# Fitting a nanobody to ferredoxin-thioredoxin reductase subunit B

The site on ferredoxin-thioredoxin reductase subunit B from Selenomonadaceae posed a problem of mixed chemistry. Its largely helical surface placed methionine, leucine and tyrosine beside charged and polar side chains, so a binder had to cover greasy patches without stranding groups that needed hydrogen bonds.

Target sequence: MPDAPDYNSTYEPEANAARYGMRVNPKTYHVMSTLEKLGMNQTRFGAPYCPCLPNHSEDTICPCRYMREMKACRCGLYVRKDDVK

Starting nanobody (VHH): QVQLVESGGGMVQPGGSLRLSCAASGFTSGILYMSWVRRAPGKGPEWVSVIADITGTISYADSVEGRFTISRDNAKNTLYLQMNSLKPEDTALYYCARLVYSDGRVRSYWGQGTQVTVSS

Co-folded model of the target and the binder:
């Protein structure tokens, strides 16, 4: 069996949301579209870089540094608990 | 029960063609993308091609672009890989894979593979 790269946590968005005190976006289609783009970035560029940030660096591998430290997710995969009704 | 079954492998001379199929069953919804991955003797896995389910975006590894074509037939729940201008370097066990989003995470599913051997 082929091995997957070490970015397994990127693909557990509910676990990440819980870890960082956020929520996964309730719009399921948007979540799936974003995850699809992350997978494509991993295939094409070797890591699941955020599709809505311009740089490819350790800071932009999903969940990016801004999500982890500032609770800001430009792609809208993660939303703040205050922003979900 | 979800299942992926590859077929269409075989022996072929350099320059030849093969068409691989991957029949899927038991999948319902949440499909993100479908892909072909290969493992050559003594080497680790190498992705070959991917088709994204929602956007339809297709991508190929540089080593196969222009020679291989990924496609799907949703009515038959089958993924295809048309391989043309085959080279000895394409010799490998070819797997199909699906990534599915469910239960708050992405899950991957793989078949058992089909062997492609290119030799003169």

Residues were numbered sequentially along each chain, not by an antibody scheme. All structures and binding effects, however plausible, were computed rather than measured.

In the starting model, the binder's CDR1 loop lay against target Met32, Leu35 and Gly39, and CDR2 gathered around target Glu36. CDR3 ran along target residues Tyr11 to Glu14, while the framework met the target's N-terminus and Thr43.

## Trial 1: Thr55Asn and Tyr101Leu

Together, Thr55Asn in CDR2 and Tyr101Leu in CDR3 ranked far worse than the starting design. Binder Thr55 had hydrogen-bonded to target Glu36 through both backbone and side chain, while binder Tyr101 had rested against target Pro13, Val31, Met32 and Leu35. The mutant could not be placed reliably on the target, and either change could have been responsible.

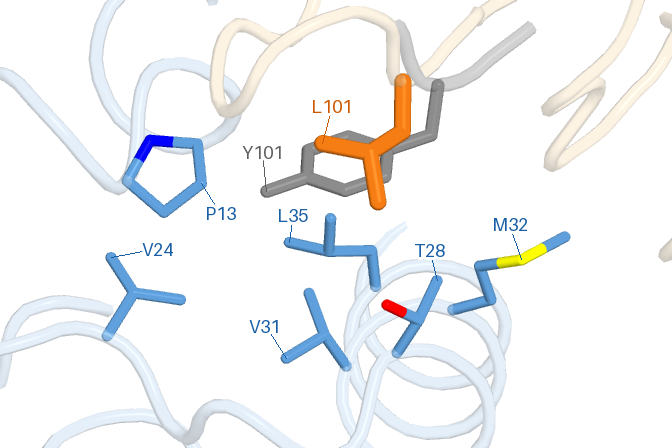
Binder Tyr101Leu, with the old side chain gray and the new one orange, near target Pro13, Val31, Met32 and Leu35 in blue. Only one of the repeated predictions is pictured each time, with dashes for its possible hydrogen bonds; only those that persist from model to model count as bonds in the text.

## Trial 2: Asp53Asn and Val106Tyr

Asp53Asn in CDR2 with Val106Tyr in CDR3 was predicted to weaken binding greatly. Binder Asp53 had bonded to target Glu36 through its backbone. Binder Val106 had paired its backbone with that of target Tyr11 and touched target Tyr11 and Leu35. Tyrosine may have been too bulky there, but no dependable arrangement emerged to show it.

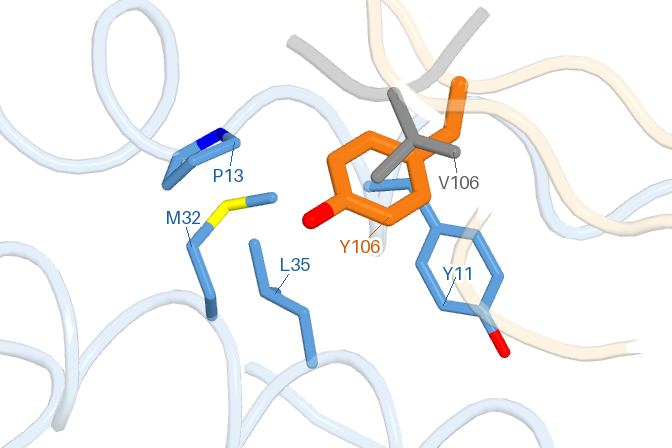
Binder Val106Tyr among target Tyr11, Pro13, Met32 and Leu35.

## Trial 3: Tyr101Leu

Tyr101Leu alone gave a far poorer predicted binder than the start. Its position on the target was again uncertain, so this mutation was sufficient for a loss like that in trial 1. Leucine kept the hydrophobic character but probably lacked the reach and flat face with which the ring had spanned target Pro13, Val31, Met32 and Leu35.

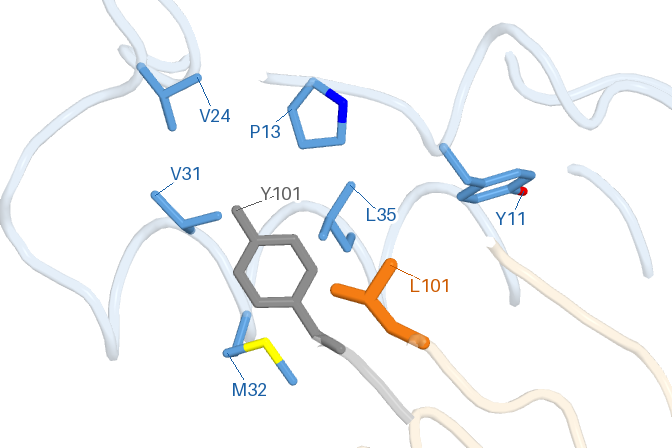
Binder Tyr101Leu with target Tyr11, Pro13, Val31, Met32 and Leu35.

## Trial 4: Ala52Ile

The CDR2 mutation Ala52Ile was inferior to the start by the score. The alanine methyl had sat against target Glu36, whereas the isoleucine variant yielded no trustworthy complex. A larger, branched side chain plausibly crowded the place where the backbone of binder residues 53 to 55 held that glutamate.

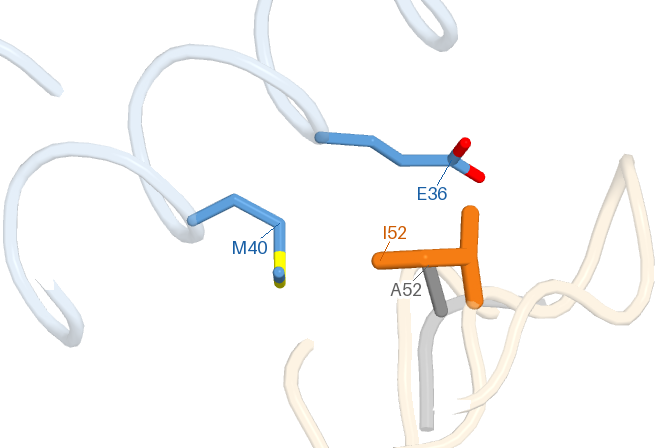
Binder Ala52Ile beside target Glu36 and Met40.

## Trial 5: Asp53Asn and Gly104Val

Combining Asp53Asn with Gly104Val in CDR3 was predicted to weaken binding. Both original residues had used their main chains, binder Asp53 bonding to target Glu36 and binder Gly104 to the backbone of target Glu14. The new model was too uncertain to reveal whether either bond survived.

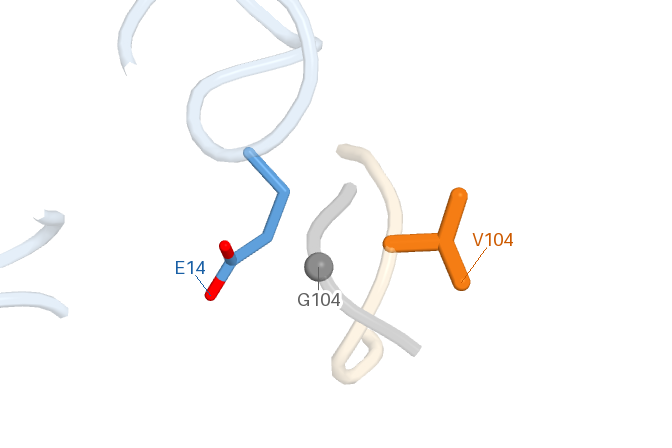
Binder Gly104Val next to target Glu14.

## Trial 6: Thr55Ser and Tyr101Met

The design carrying Thr55Ser and Tyr101Met ranked far worse than the start. It had no convincing placement, although serine retained a hydroxyl that could in principle have bonded to target Glu36. Given trial 3, losing the aromatic ring against target Met32 and Leu35 seemed the likelier cause, but the mutations were not separated.

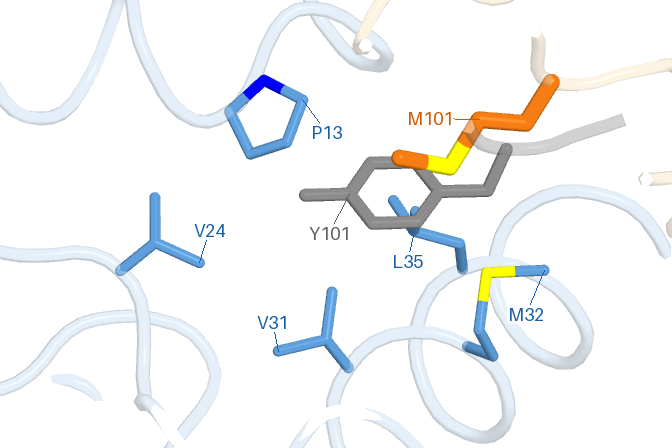
Binder Tyr101Met with target Pro13, Val24, Val31, Met32 and Leu35.

## Trial 7: Gly104Val

On its own, Gly104Val was far inferior to the start by the score. No reliable complex remained. Glycine can adopt backbone angles that valine strains to reach, and the bond to target Glu14 may have depended on that freedom. The contacts did not explain why the loss had been milder alongside Asp53Asn.

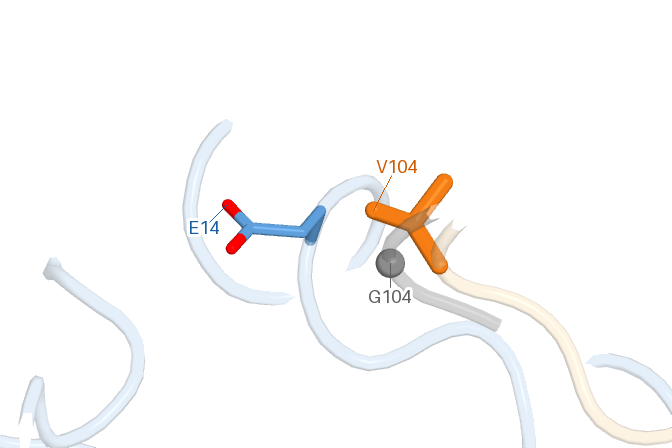
Target Glu14 and the binder mutation Gly104Val.

## Trial 8: Arg105Leu

Arg105Leu in CDR3 made a poorer predicted binder than the start. Both side chains lay against target Glu12, so the contact itself persisted. Leucine may have been a less suitable neighbor for the acidic group, though the contacts alone did not establish why.

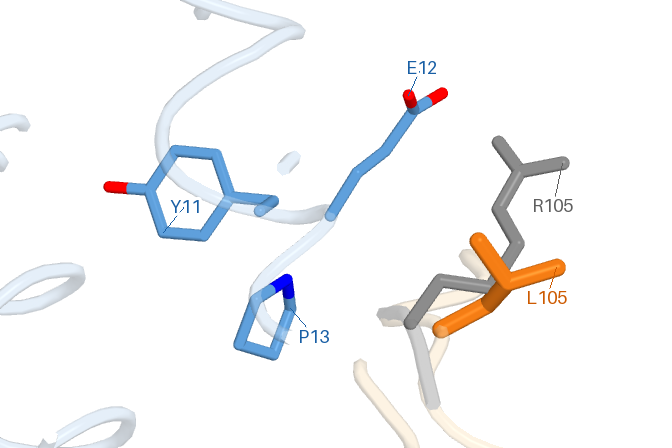
Binder Arg105Leu alongside target Tyr11, Glu12 and Pro13.

## Trial 9: Val106Leu

Val106Leu was predicted to weaken binding sharply, leaving the start as the best design so far. Valine had fitted against target Tyr11 and Leu35, but the leucine variant could not be positioned with confidence. Such a cost for one extra carbon suggested tight space beside the backbone bond to target Tyr11.

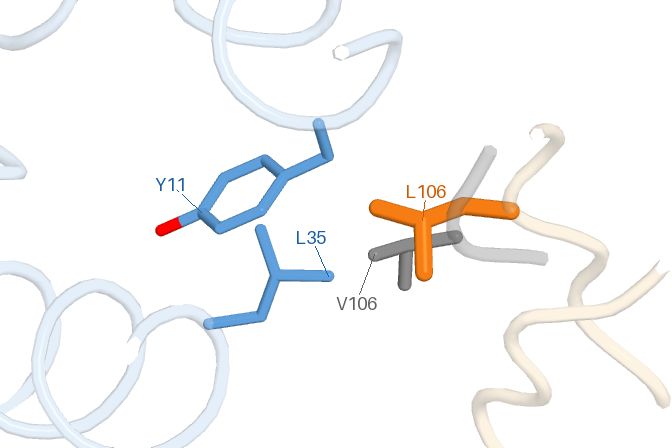
Binder Val106Leu near target Tyr11 and Leu35.

## Trial 10: Gly30Leu and Val106Ala

Gly30Leu in CDR1 with Val106Ala ranked far better, and both were carried forward. Binder Gly30 had only grazed target Met32, whereas leucine settled against it. Binder Ala106 kept the backbone bond to target Tyr11 and the contacts with target Tyr11 and Leu35.

Nearby, binder Tyr33 gained a hydrogen bond to the backbone of target Gly39 and contact with target Met40, while some framework contact with target Pro2 disappeared. Added hydrophobic cover and relief of crowding were both plausible, and neither mutation could be credited alone.

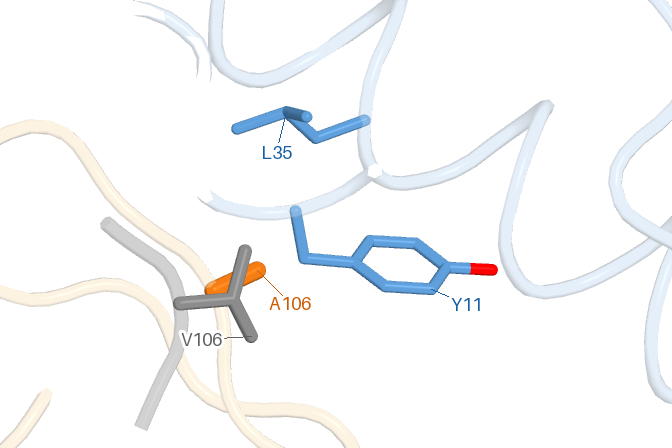
Binder Val106Ala with target Tyr11 and Leu35.

## Trial 11: Tyr33Leu

Tyr33Leu in CDR1 was predicted to strengthen binding further and joined the best design so far. Tyrosine had touched target Gly39 and Met40 and hydrogen-bonded to the target's Gly39 backbone and Thr43. Leucine gave up those bonds, kept the packing and also reached target Glu36, while binder Ile54 regained contact with target Met32. A compact nonpolar fit against the helix apparently outweighed the lost polar interactions.

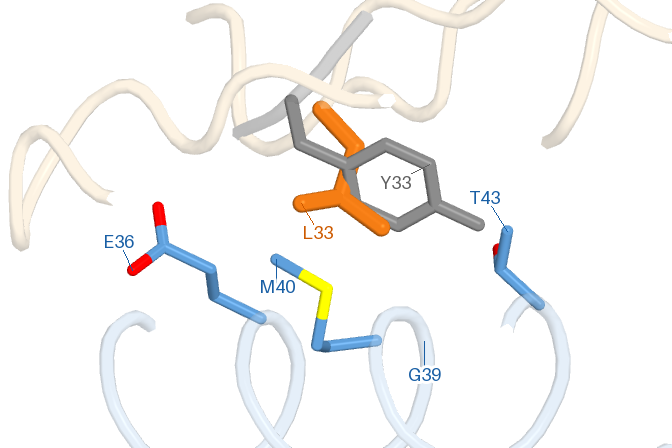
Binder Tyr33Leu facing target Glu36, Gly39, Met40 and Thr43.

## Trial 12: Leu33His and Ala106Gln

Leu33His with Ala106Gln was far inferior by the score to the best design so far. Binder Leu33 had covered target Glu36, Gly39 and Met40, and binder Ala106 had tucked against target Tyr11 and Leu35. The mutant gave no credible binding geometry. Both changes put polar groups into largely nonpolar contacts, and glutamine added bulk, so either might have hurt.

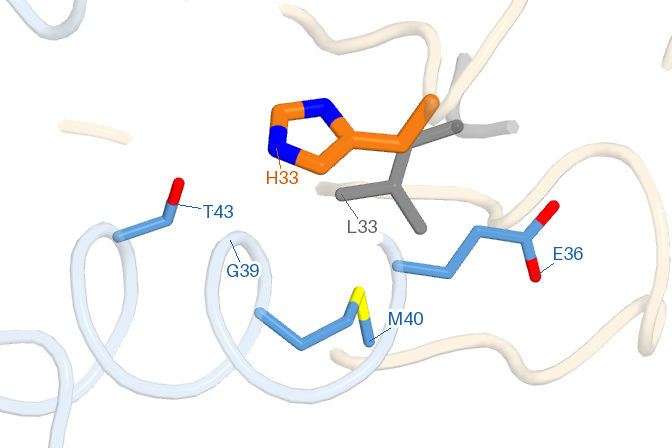
Binder Leu33His beside target Glu36, Gly39, Met40 and Thr43.

## Trial 13: Arg105Phe

Arg105Phe left predicted binding about unchanged and was not kept. In this background, arginine had formed a salt bridge with target Glu12, while phenylalanine simply leaned on that residue. Positive charge therefore seemed dispensable. A broad ring may have compensated in a way leucine had not in trial 8, although the backgrounds differed.

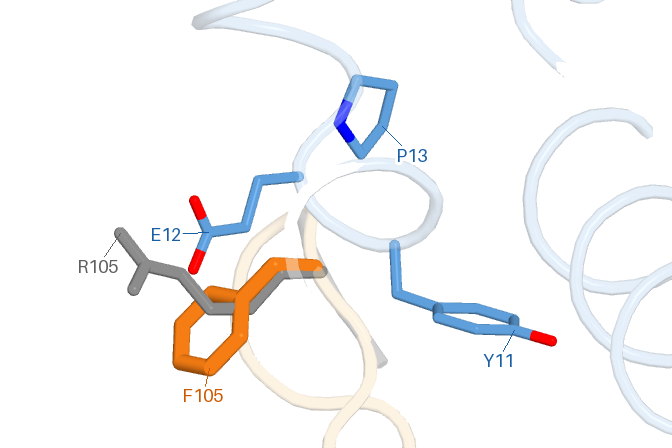
Binder Arg105Phe with target Tyr11, Glu12 and Pro13.

## Trial 14: Leu30Asn and Ala106Val

Leu30Asn with the reversion Ala106Val ranked worse than the best design so far. Binder Asn30 hardly reached target Met32, which leucine had covered, while binder Val106 made the same contacts as alanine. This was consistent with a useful hydrophobic contact at binder position 30, but a cost from valine could not be excluded.

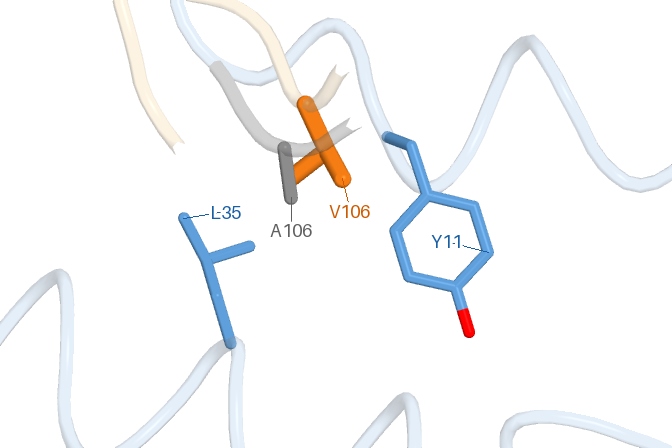
Binder Ala106Val next to target Tyr11 and Leu35.

## Trial 15: Ser102Leu and Ser108Leu

The CDR3 mutations Ser102Leu and Ser108Leu produced a better predicted binder, and both were kept. Neither serine had made lasting contact with the target. Binder Leu102 still made none, but binder Leu108 lay against target Gln42 and Thr43, polar residues whose carbon atoms could still offer a packing surface.

Elsewhere, binder Ile54 gained a backbone hydrogen bond to target Tyr29 and binder Leu99 met target Tyr11, while binder Val50 lost its hold on target Met40 and Thr43. The contacts pointed toward binder Leu108, but its contribution was not isolated.

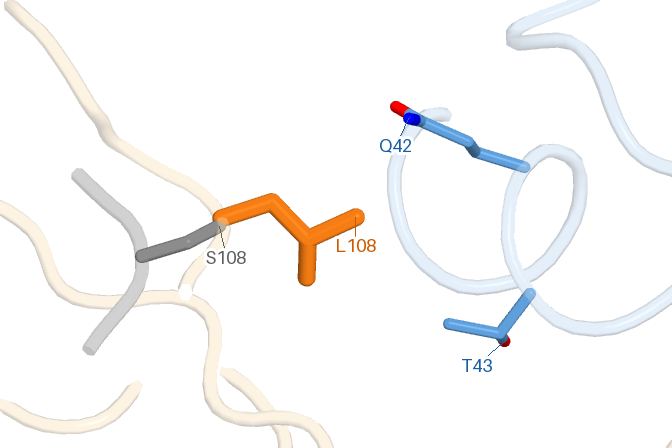
Binder Ser108Leu near target Gln42 and Thr43.

## Trial 16: Leu32Arg and Ala97Ser

Leu32Arg in CDR1 with Ala97Ser in CDR3 was predicted to weaken binding greatly relative to the best design so far. Binder Leu32 had nestled against target Met32, Leu35 and Glu36, whereas arginine found no stable partner. Binder residue 97 only brushed target Thr43 before and after. Exchanging a hydrophobic contact for a charge that was costly to bury was the likelier explanation, though it was not tested alone.

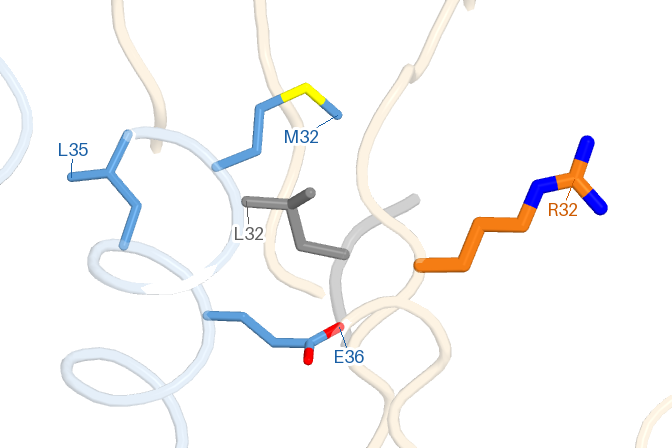
Binder Leu32Arg with target Met32, Leu35 and Glu36.

## The resulting design

The best design overall came from trial 15 and carried Gly30Leu, Tyr33Leu, Ser102Leu, Val106Ala and Ser108Leu. It ranked far better than the start, and its interface was predicted with confidence.

Final sequence: QVQLVESGGGMVQPGGSLRLSCAASGFTSLILLMSWVRRAPGKGPEWVSVIADITGTISYADSVEGRFTISRDNAKNTLYLQMNSLKPEDTALYYCARLVYLDGRARLYWGQGTQVTVSS

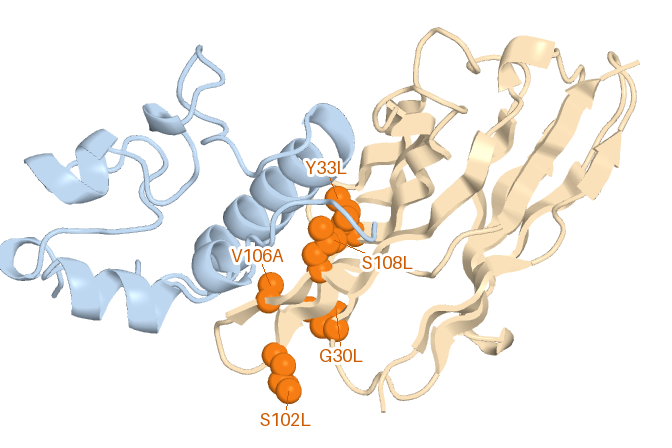
The whole final complex, with the target pale blue, the binder pale orange and the side chains that differ from the start as orange spheres.

## What the predictions favored

The predictions favored nonpolar cover along the target helix: binder Leu30 and Leu32 around target Met32, binder Leu33 over target Gly39 and Met40, and the ring of binder Tyr101 against target Met32 and Leu35. Binder Leu108 extended that cover to target Gln42 and Thr43. The support for binder Leu30, Ala106 and Leu108 came only from paired mutations.

The favored designs also kept their polar anchors, with binder residues 53 to 55 bonding to target Glu36 and the backbone of binder residue 106 to target Tyr11. Small binder residues suited the neighborhood of these anchors: alanine at 52, glycine at 104, and alanine or at most valine at 106. Binder position 105 accepted arginine or phenylalanine.

By the same predictions, the binder changes to avoid were added bulk at 52, 104 or 106, loss of the ring at 101, leucine at 105 and, less certainly, polar or charged replacements for the leucines at 30, 32 and 33.